# Editing a minibinder against a six-bladed beta-propeller from Adineta steineri

Target sequence: MNNNGDLYTSDWGAWQVTRWQPGYEEGKVVAGGNGKGSQLNQLDEPKYIFVDKDHSVYIADYMNNRVTKWMENANEGSLVAPGQVSNENPDTMVHPRGVVVDHEGNIYVSSKSSHQIIRWSAGAAEGMSVIGEKQSGSEPTQLQDPHDLSFDQQGNLYVVDRNNHRIQKFAIDRD

Starting binder: MSRKFNIYFDGNGENFEVEFKLNSDDPKELKKLIRKIVKFLFKQLKEDVEPEEIQKLLYEEFKKEFPDGGVFVLDKIR

In silico complex, binder last:
């Protein structure tokens, strides 16, 4: 376990993310803090986050159905997993809960209310469902209320399939 | 009234949810509580406490400040 790493708090009701460093009395607001809303400098019920090696914060902005990326010291986020759905894309992000980013910059998001894991390749305008069907269920290809995500060292994706009371492991095709 | 927030541990990349009940909606009291929780967690991380124990330690440390509720960790991977 890392003993001197920073902590981040994502405050669902204060619409901000705060970075806390060991030995500092106060945290620093690093995302949001501009009231509740859908502007790029705002958040609405930010849930889980992911922080990359450059201290950019990826935030599952739950009520805005998007993921925003906040670079260190940024005054607003950039939209990296848009909530928009093309007419031809059946994959819809609804209530993103968890987010992870792989070493290639691909963004994986658990979409709680559509029971899917959706991937945005770096710079992509559209996501692609990679795990789960739009209907909730307990079959091996289905999820129910997915929550957090993580990768192991082999690049397998683990998903907390919360309302099926299981953790599922998926091999991800990197090519 | 329940209040929820997420804590992300930058060192291991894990999220966990904290839920607690307050008798007050005062934003200053909420800010003070979050600061106390974070300082407590830095102490536990310095002592290499396992993530599985954090929920229990948070509950024991803060139950007296919130007689109507405790601190919860709702979901984990691993």
């Amino acid at each position: 376990m890392n003993n001197n790493g920073d902590l981040y708090t994502s405050d669902w009701g204060a619409w901000q993310v705060t970075r806390w460093q060991p030995g500092y009395e106060e945290g620093k607001v690093v995302a949001g803090g501009n009231g509740k809303g859908s502007q790029l400098n705002q958040l609405d019920e930010p849930k889980y986050i992911f922080v990359d090696k450059d201290h950019s914060v990826y935030i599952a902005d739950y009520m805005n159905n998007r993921v925003t990326k906040w670079m260190e010291n940024a005054n607003e986020g950039s939209l990296v997993a848009p909530g928009q759905v093309s007419n031809e894309n059946p994959d819809t992000m609804v209530h993103p809960r968890g987010v992870v980013v792989d070493h290639e910059g691909n963004i994986y998001v658990s979409s709680k209310s559509s029971h899917q894991i959706i991937r945005w390749s770096a710079g992509a305008a559209e996501g692609m469902s990679v795990i789960g069907e739009k209907q909730s269920g307990s079959e091996p290809t289905q999820l129910q209320d997915p929550h957090d995500l993580s990768f192991d060292q082999q690049g397998n994706l683990y998903v907390v399939d919360r309302n099926n009371h299981r953790i599922q492991k998926f091999a991800i095709d990197r090519d | 009234m329940s209040r929820k927030f997420n804590i992300y541990f930058d060192g291991n990349g894990e999220n966990f949810e904290v839920e607690f009940k307050l008798n007050s909606d005062d934003p200053k009291e909420l800010k003070k509580l979050i600061r106390k929780i974070v300082k407590f967690l830095f102490k536990q991380l310095k002592e290499d406490v396992e993530p599985e124990e954090i929920q229990k330690l948070l509950y024991e440390e803060f139950k007296k400040e919130f007689p109507d509720g405790g601190v919860f960790v709702l979901d984990k991977i691993r």

All structures and outcomes here are computed, and no experiment backs them.

## The binder's strands, helix and tail

Q: Ile7, on the binder's first strand, grazes target Leu7, Tyr8 and Thr9. Glu17, on the second, touches target Trp12, hydrogen-bonds to Tyr48 and pairs with Arg97. What do Ile7Phe and Glu17Arg do together?

A: Predicted affinity is much lower, so the starting binder remains the working design. Phe7 rests on target Thr9, while Arg17 trades the Arg97 salt bridge for one with Asp148. Binder Tyr8 also loses a hydrogen bond to target Val51. Added bulk or reversed charge could be responsible.

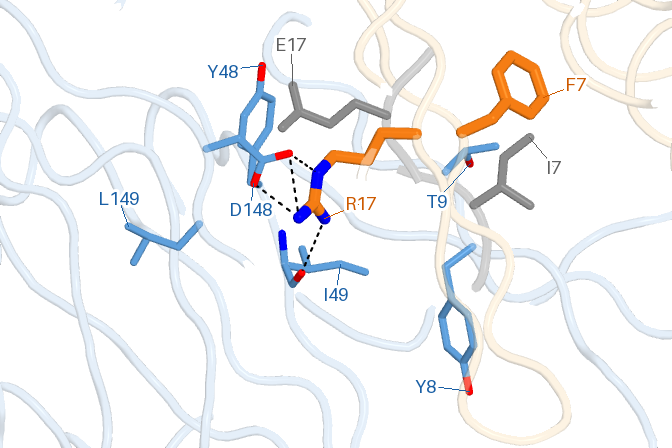
Ile7Phe and Glu17Arg near target Thr9, Tyr48 and Asp148, with the old binder overlaid on the new pose, old side chains gray, new ones orange and target residues blue. Each close-up shows one of several predicted models, with close polar atoms joined by dashes; the text goes by what most predictions agree on, which may be fewer bonds.

Q: Binder Arg3 forms a salt bridge with target Asp11, and the helix residue Arg35 meets target Trp20 and Glu26. What follows from Arg3Tyr with Arg35Gln?

A: The modelled interaction hardly changes, and neither edit is kept. Tyr3 finds no lasting partner, while Gln35 still touches Trp20 and hydrogen-bonds to Glu26. Both salt bridges seem dispensable in this pose.

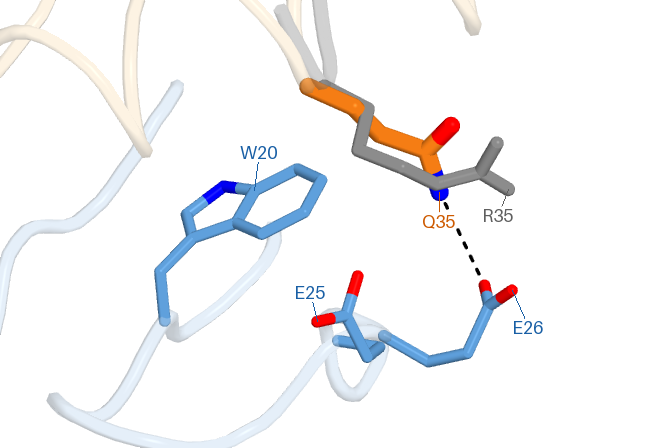
Arg35Gln beside target Trp20, Glu25 and Glu26.

Q: Leu45, in the binder's helix, touches target Leu7. Ile77, in its tail, lies against target Asp148, Leu149, Ser150, Tyr158 and Val160. How do Leu45Arg and Ile77Asn fare?

A: The predicted effect is neutral, and the working design stands. Arg45 only brushes target Asn4, and Asn77 settles on Ile167. A new salt bridge from binder Arg35 to target Glu25 may offset some lost packing.

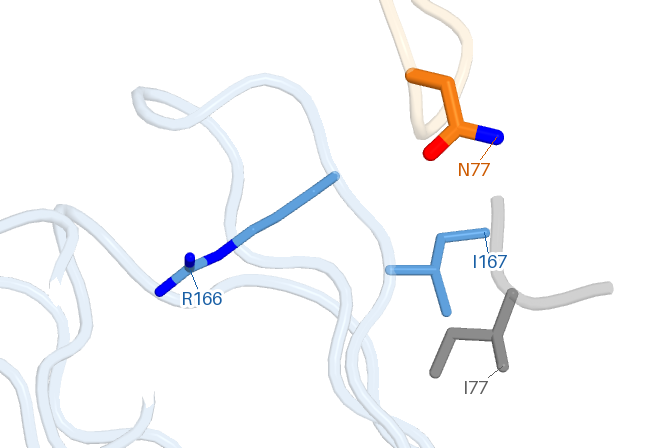
Ile77Asn near target Arg166 and Ile167, with the old binder overlaid on the new pose.

Q: The binder's helix also pairs Lys39 with target Glu25. What does Lys39Phe do?

A: Predicted affinity stays level, and the edit is set aside. Phe39 lies against Glu25, so packing apparently serves as well as charge here.

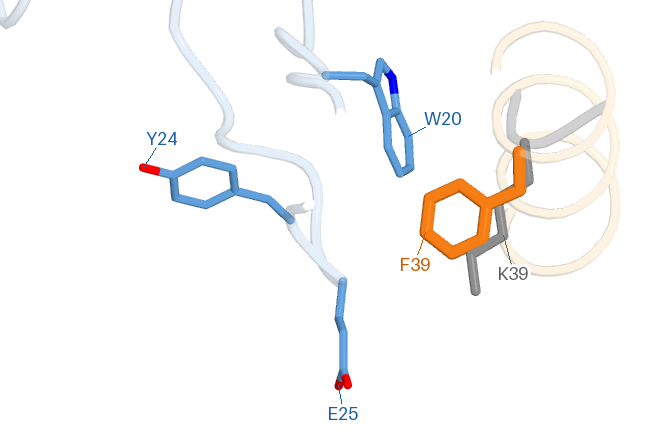
Lys39Phe beside target Trp20, Tyr24 and Glu25.

Q: On the binder's first strand, Phe9 rests on target Leu7. What about Phe9Met?

A: This variant is expected to bind about as well, and is not adopted. Met9 keeps the contact, suggesting that a greasy side chain suffices without a ring.

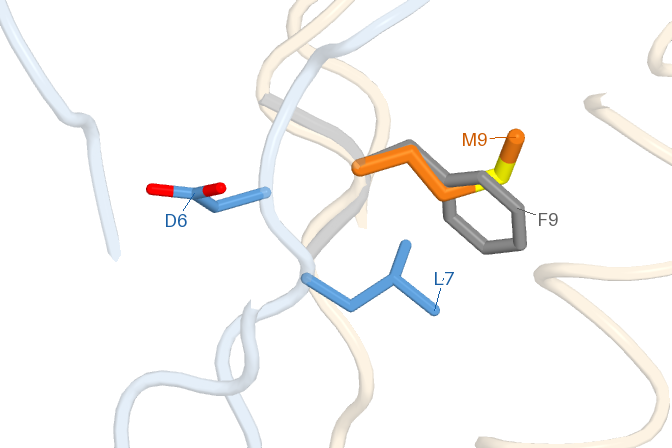
Phe9Met beside target Asp6 and Leu7.

Q: Binder Glu17 contacts target Trp12, Tyr48 and Arg97, while the terminal Arg78 hydrogen-bonds to the backbone of target Phe151. What comes of Glu17Leu with Arg78Asn?

A: Predicted binding is much the same, so neither is retained. Leu17 keeps only Trp12, and Asn78 has no stable contact. Binder Lys4 and Asn6 gain hydrogen bonds to Trp12, perhaps compensating. Losing the Arg97 salt bridge therefore seems insufficient to explain the first variant's drop.

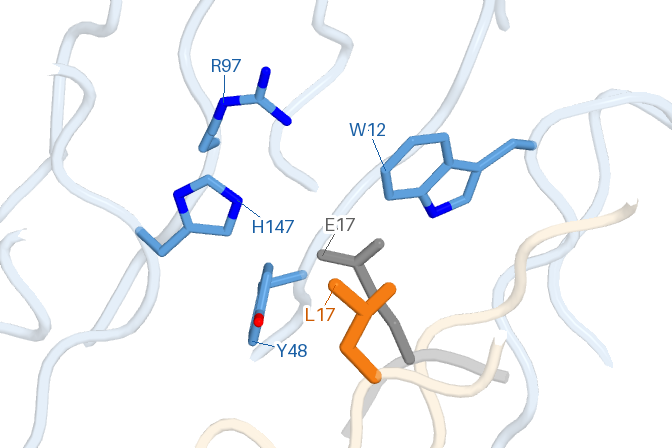
Glu17Leu near target Trp12, Tyr48, Arg97 and His147.

Q: Binder Lys4 leans on target Trp12. Does Lys4Arg make a difference?

A: Hardly any is predicted, and lysine stays. Arg4 still touches Trp12, bringing its positive charge near target Arg97 at no evident net cost.

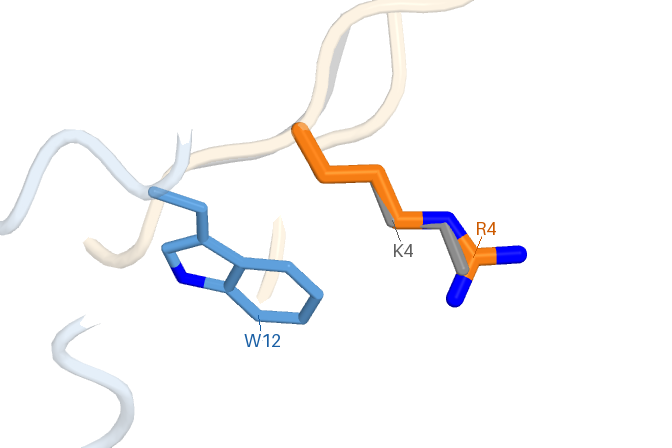
Lys4Arg beside target Trp12.

## The helix around target Leu7

Q: Binder Phe42 nestles against target Leu7, Trp20, Gln21 and Pro22. What does the added hydroxyl of Phe42Tyr do?

A: The modelled interaction gets weaker, and the edit is dropped. Tyr42 keeps Leu7 and Pro22 but loses Trp20 and Gln21. This largely nonpolar patch probably cannot fit the hydroxyl without displacing the ring.

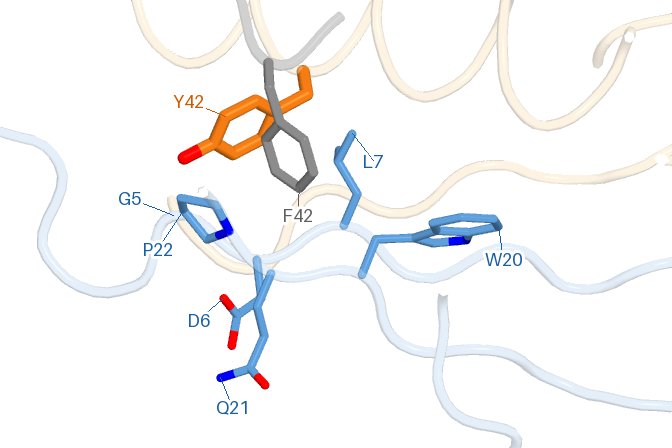
Phe42Tyr among target Leu7, Trp20, Gln21 and Pro22.

Q: Binder Leu45 touches target Leu7, and Lys76, on the third strand, skims target Val160 and Ile167. How do Leu45Met and Lys76Arg compare?

A: Computed affinity barely moves, leaving the working design unchanged. Met45 reaches target Gly5 as well as Leu7, and Arg76 remains peripheral. Having also accepted arginine, position 45 looks permissive.

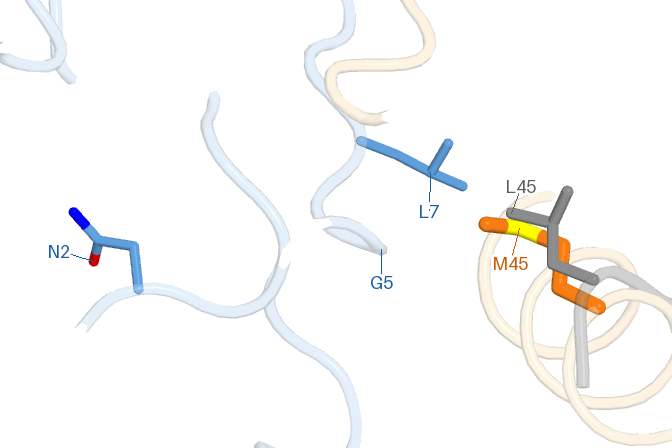
Leu45Met near target Asn2, Gly5 and Leu7.

## The first strand

Q: Binder Lys4 touches target Trp12. Asn6 pairs backbone to backbone with target Ser10 and touches Tyr48. What happens with Lys4Glu and Asn6Tyr?

A: The predicted effect is positive, and this variant becomes the working design. The pose shifts, and Glu4 forms a salt bridge with target Lys47. Tyr6 keeps the backbone pairing, lies against Ser10, Lys47 and Tyr48, and hydrogen-bonds to Arg97. An acid and an aromatic ring plausibly suit this basic, partly aromatic patch, though their contributions cannot be separated.

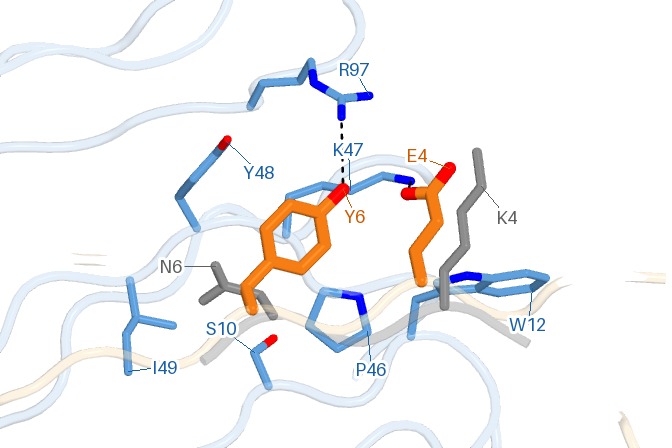
Lys4Glu and Asn6Tyr near target Ser10, Lys47, Tyr48 and Arg97.

Q: Binder Tyr6 now meets target Ser10, Lys47, Tyr48 and Arg97, while Asp10 pairs with the backbone of target Asp6. What do Tyr6Ser and Asp10Glu bring?

A: The variant is expected to be a weaker binder and is discarded. In a shifted pose, Ser6 keeps Ser10 and Tyr48 and gains Trp12, but loses Lys47 and Arg97. Glu10 leaves Asp6 for target Met1 and Asn3. Either the missing ring or the lost backbone pairing could matter.

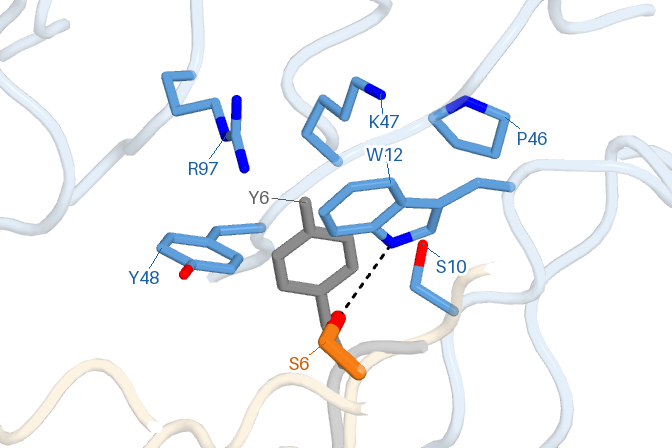
Tyr6Ser near target Ser10, Trp12, Lys47, Tyr48 and Arg97.

Q: Binder Tyr6 has those same partners, and the loop residue Asp48 touches target Met1. How about Tyr6Arg with Asp48Asn?

A: The pair is computed to be strongly unfavorable, so the working design holds. Arg6 retains only the Ser10 pairing and Tyr48, and Asn48 loses its contact. A positive charge probably sits poorly near target Lys47 and Arg97, although Asp48Asn may share the blame.

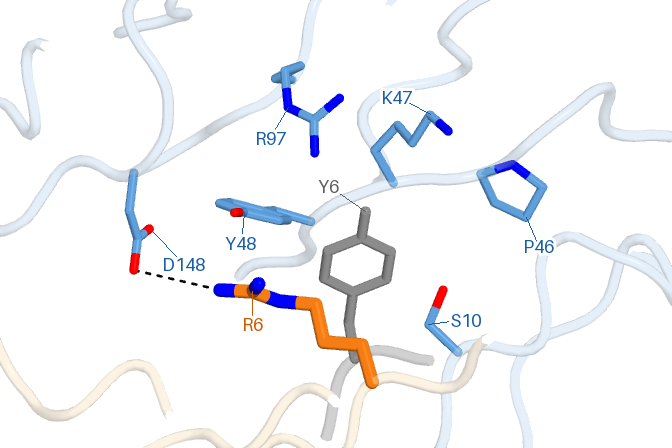
Tyr6Arg near target Ser10, Lys47, Tyr48 and Arg97.

Q: In the working design, Phe5 rests on target Asp11. What does Phe5Leu do?

A: Predicted affinity is essentially unchanged, and phenylalanine stays. Leu5 merely grazes target Ser10, so the ring's contact with Asp11 appears to add little.

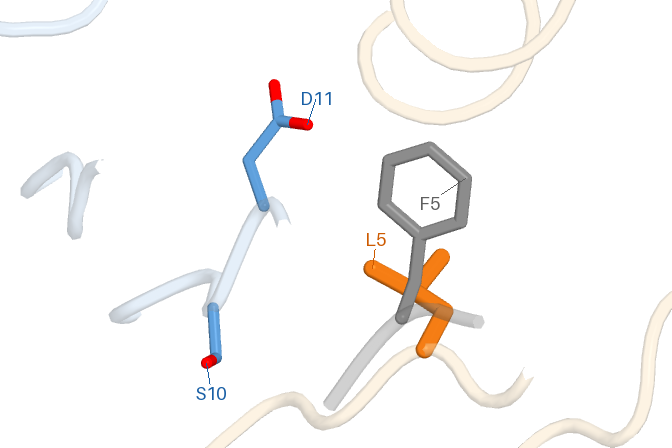
Phe5Leu beside target Ser10 and Asp11.

Q: And Phe5Lys, replacing that same ring beside target Asp11?

A: Predicted affinity falls sharply, and the edit is rejected. The binder cannot be placed reliably, so its contacts offer no explanation. Since leucine is tolerated, position 5 may need a nonpolar side chain, perhaps to support the binder's own fold.

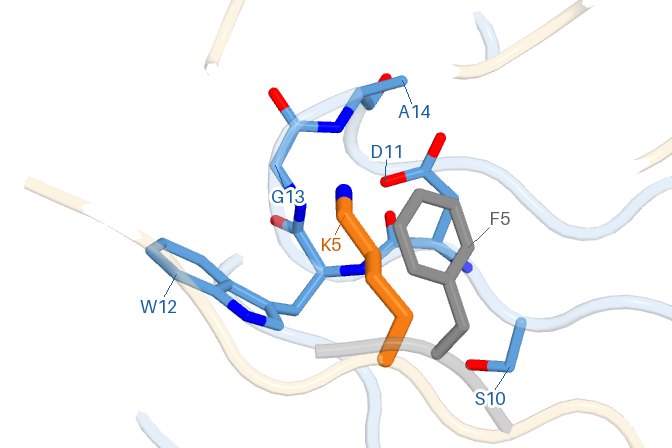
Phe5Lys near target Ser10, Asp11 and Trp12, with the variant overlaid on the earlier design's pose.

Q: Binder Arg3 now lies against target Trp12 and Gly13. What is the effect of Arg3Ile?

A: The modelled interaction gets much weaker, so arginine remains. Ile3 keeps only Trp12, and distant salt bridges vanish, from binder Glu19 to target Arg162 and from binder Lys76 to target Asp148. Arginine may help seat this pose, a dependence not seen when Arg3Tyr was tried with Arg35Gln in the starting design.

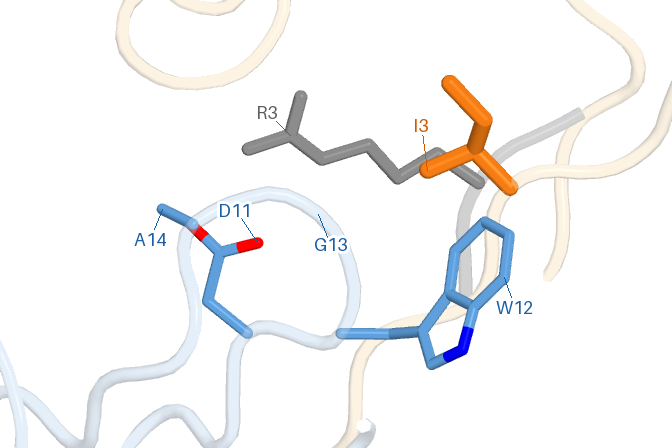
Arg3Ile near target Asp11, Trp12 and Gly13.

## The binder's C-terminus

Q: Binder Arg78 now rests on target Asp52 and Lys53. What does Arg78His do?

A: Predicted affinity is higher, and the edit joins the working design. His78 lies against target Phe50 and hydrogen-bonds to the backbone of Val51. A compact ring likely suits this spot better than a long positive side chain beside Lys53.

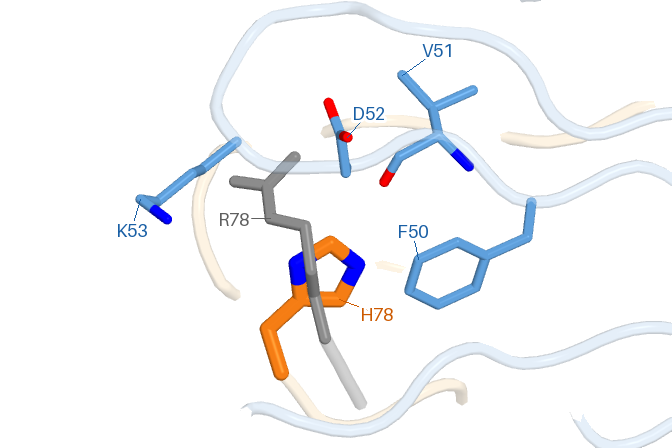
Arg78His near target Phe50, Val51, Asp52 and Lys53.

## What this target wants

The best design overall carries Lys4Glu, Asn6Tyr and Arg78His. Its interface is confidently modelled, and it is expected to be a stronger binder than the start.

Final binder: MSREFYIYFDGNGENFEVEFKLNSDDPKELKKLIRKIVKFLFKQLKEDVEPEEIQKLLYEEFKKEFPDGGVFVLDKIH

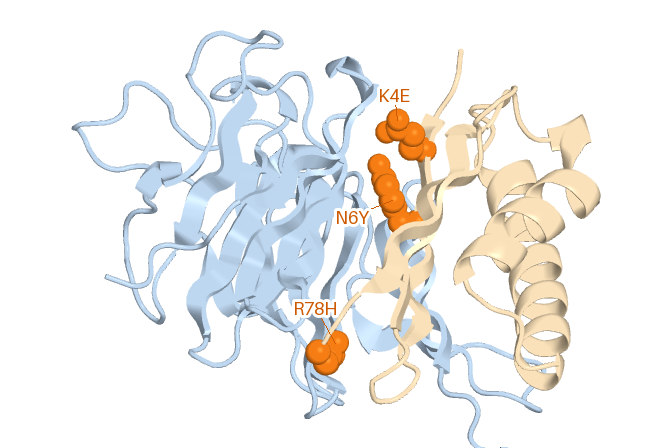
The final complex, with the target pale blue, the binder pale orange and the changed side chains as orange spheres.

The predictions favor a first strand whose positions 6, 8 and 10 pair with the backbone of target Ser10, Tyr8 and Asp6. Along it, they favor tyrosine at 6, against target Lys47 and Tyr48, together with glutamate at 4, which pairs with target Arg97 in the final model. Binder Arg3, now on target Trp12 and Glu45, is best kept, as are nonpolar side chains at 5 and 9.

In the helix, the models prefer phenylalanine at 42, covering target Leu7 and Trp20, while positions 35, 39 and 45 appear tolerant. At the tail, they prefer histidine at 78, against target Phe50.

The predictions argue against isoleucine at 3, lysine at 5 and tyrosine at 42. They also disfavor serine or arginine at 6, and Ile7Phe with Glu17Arg, though those verdicts rest on paired edits.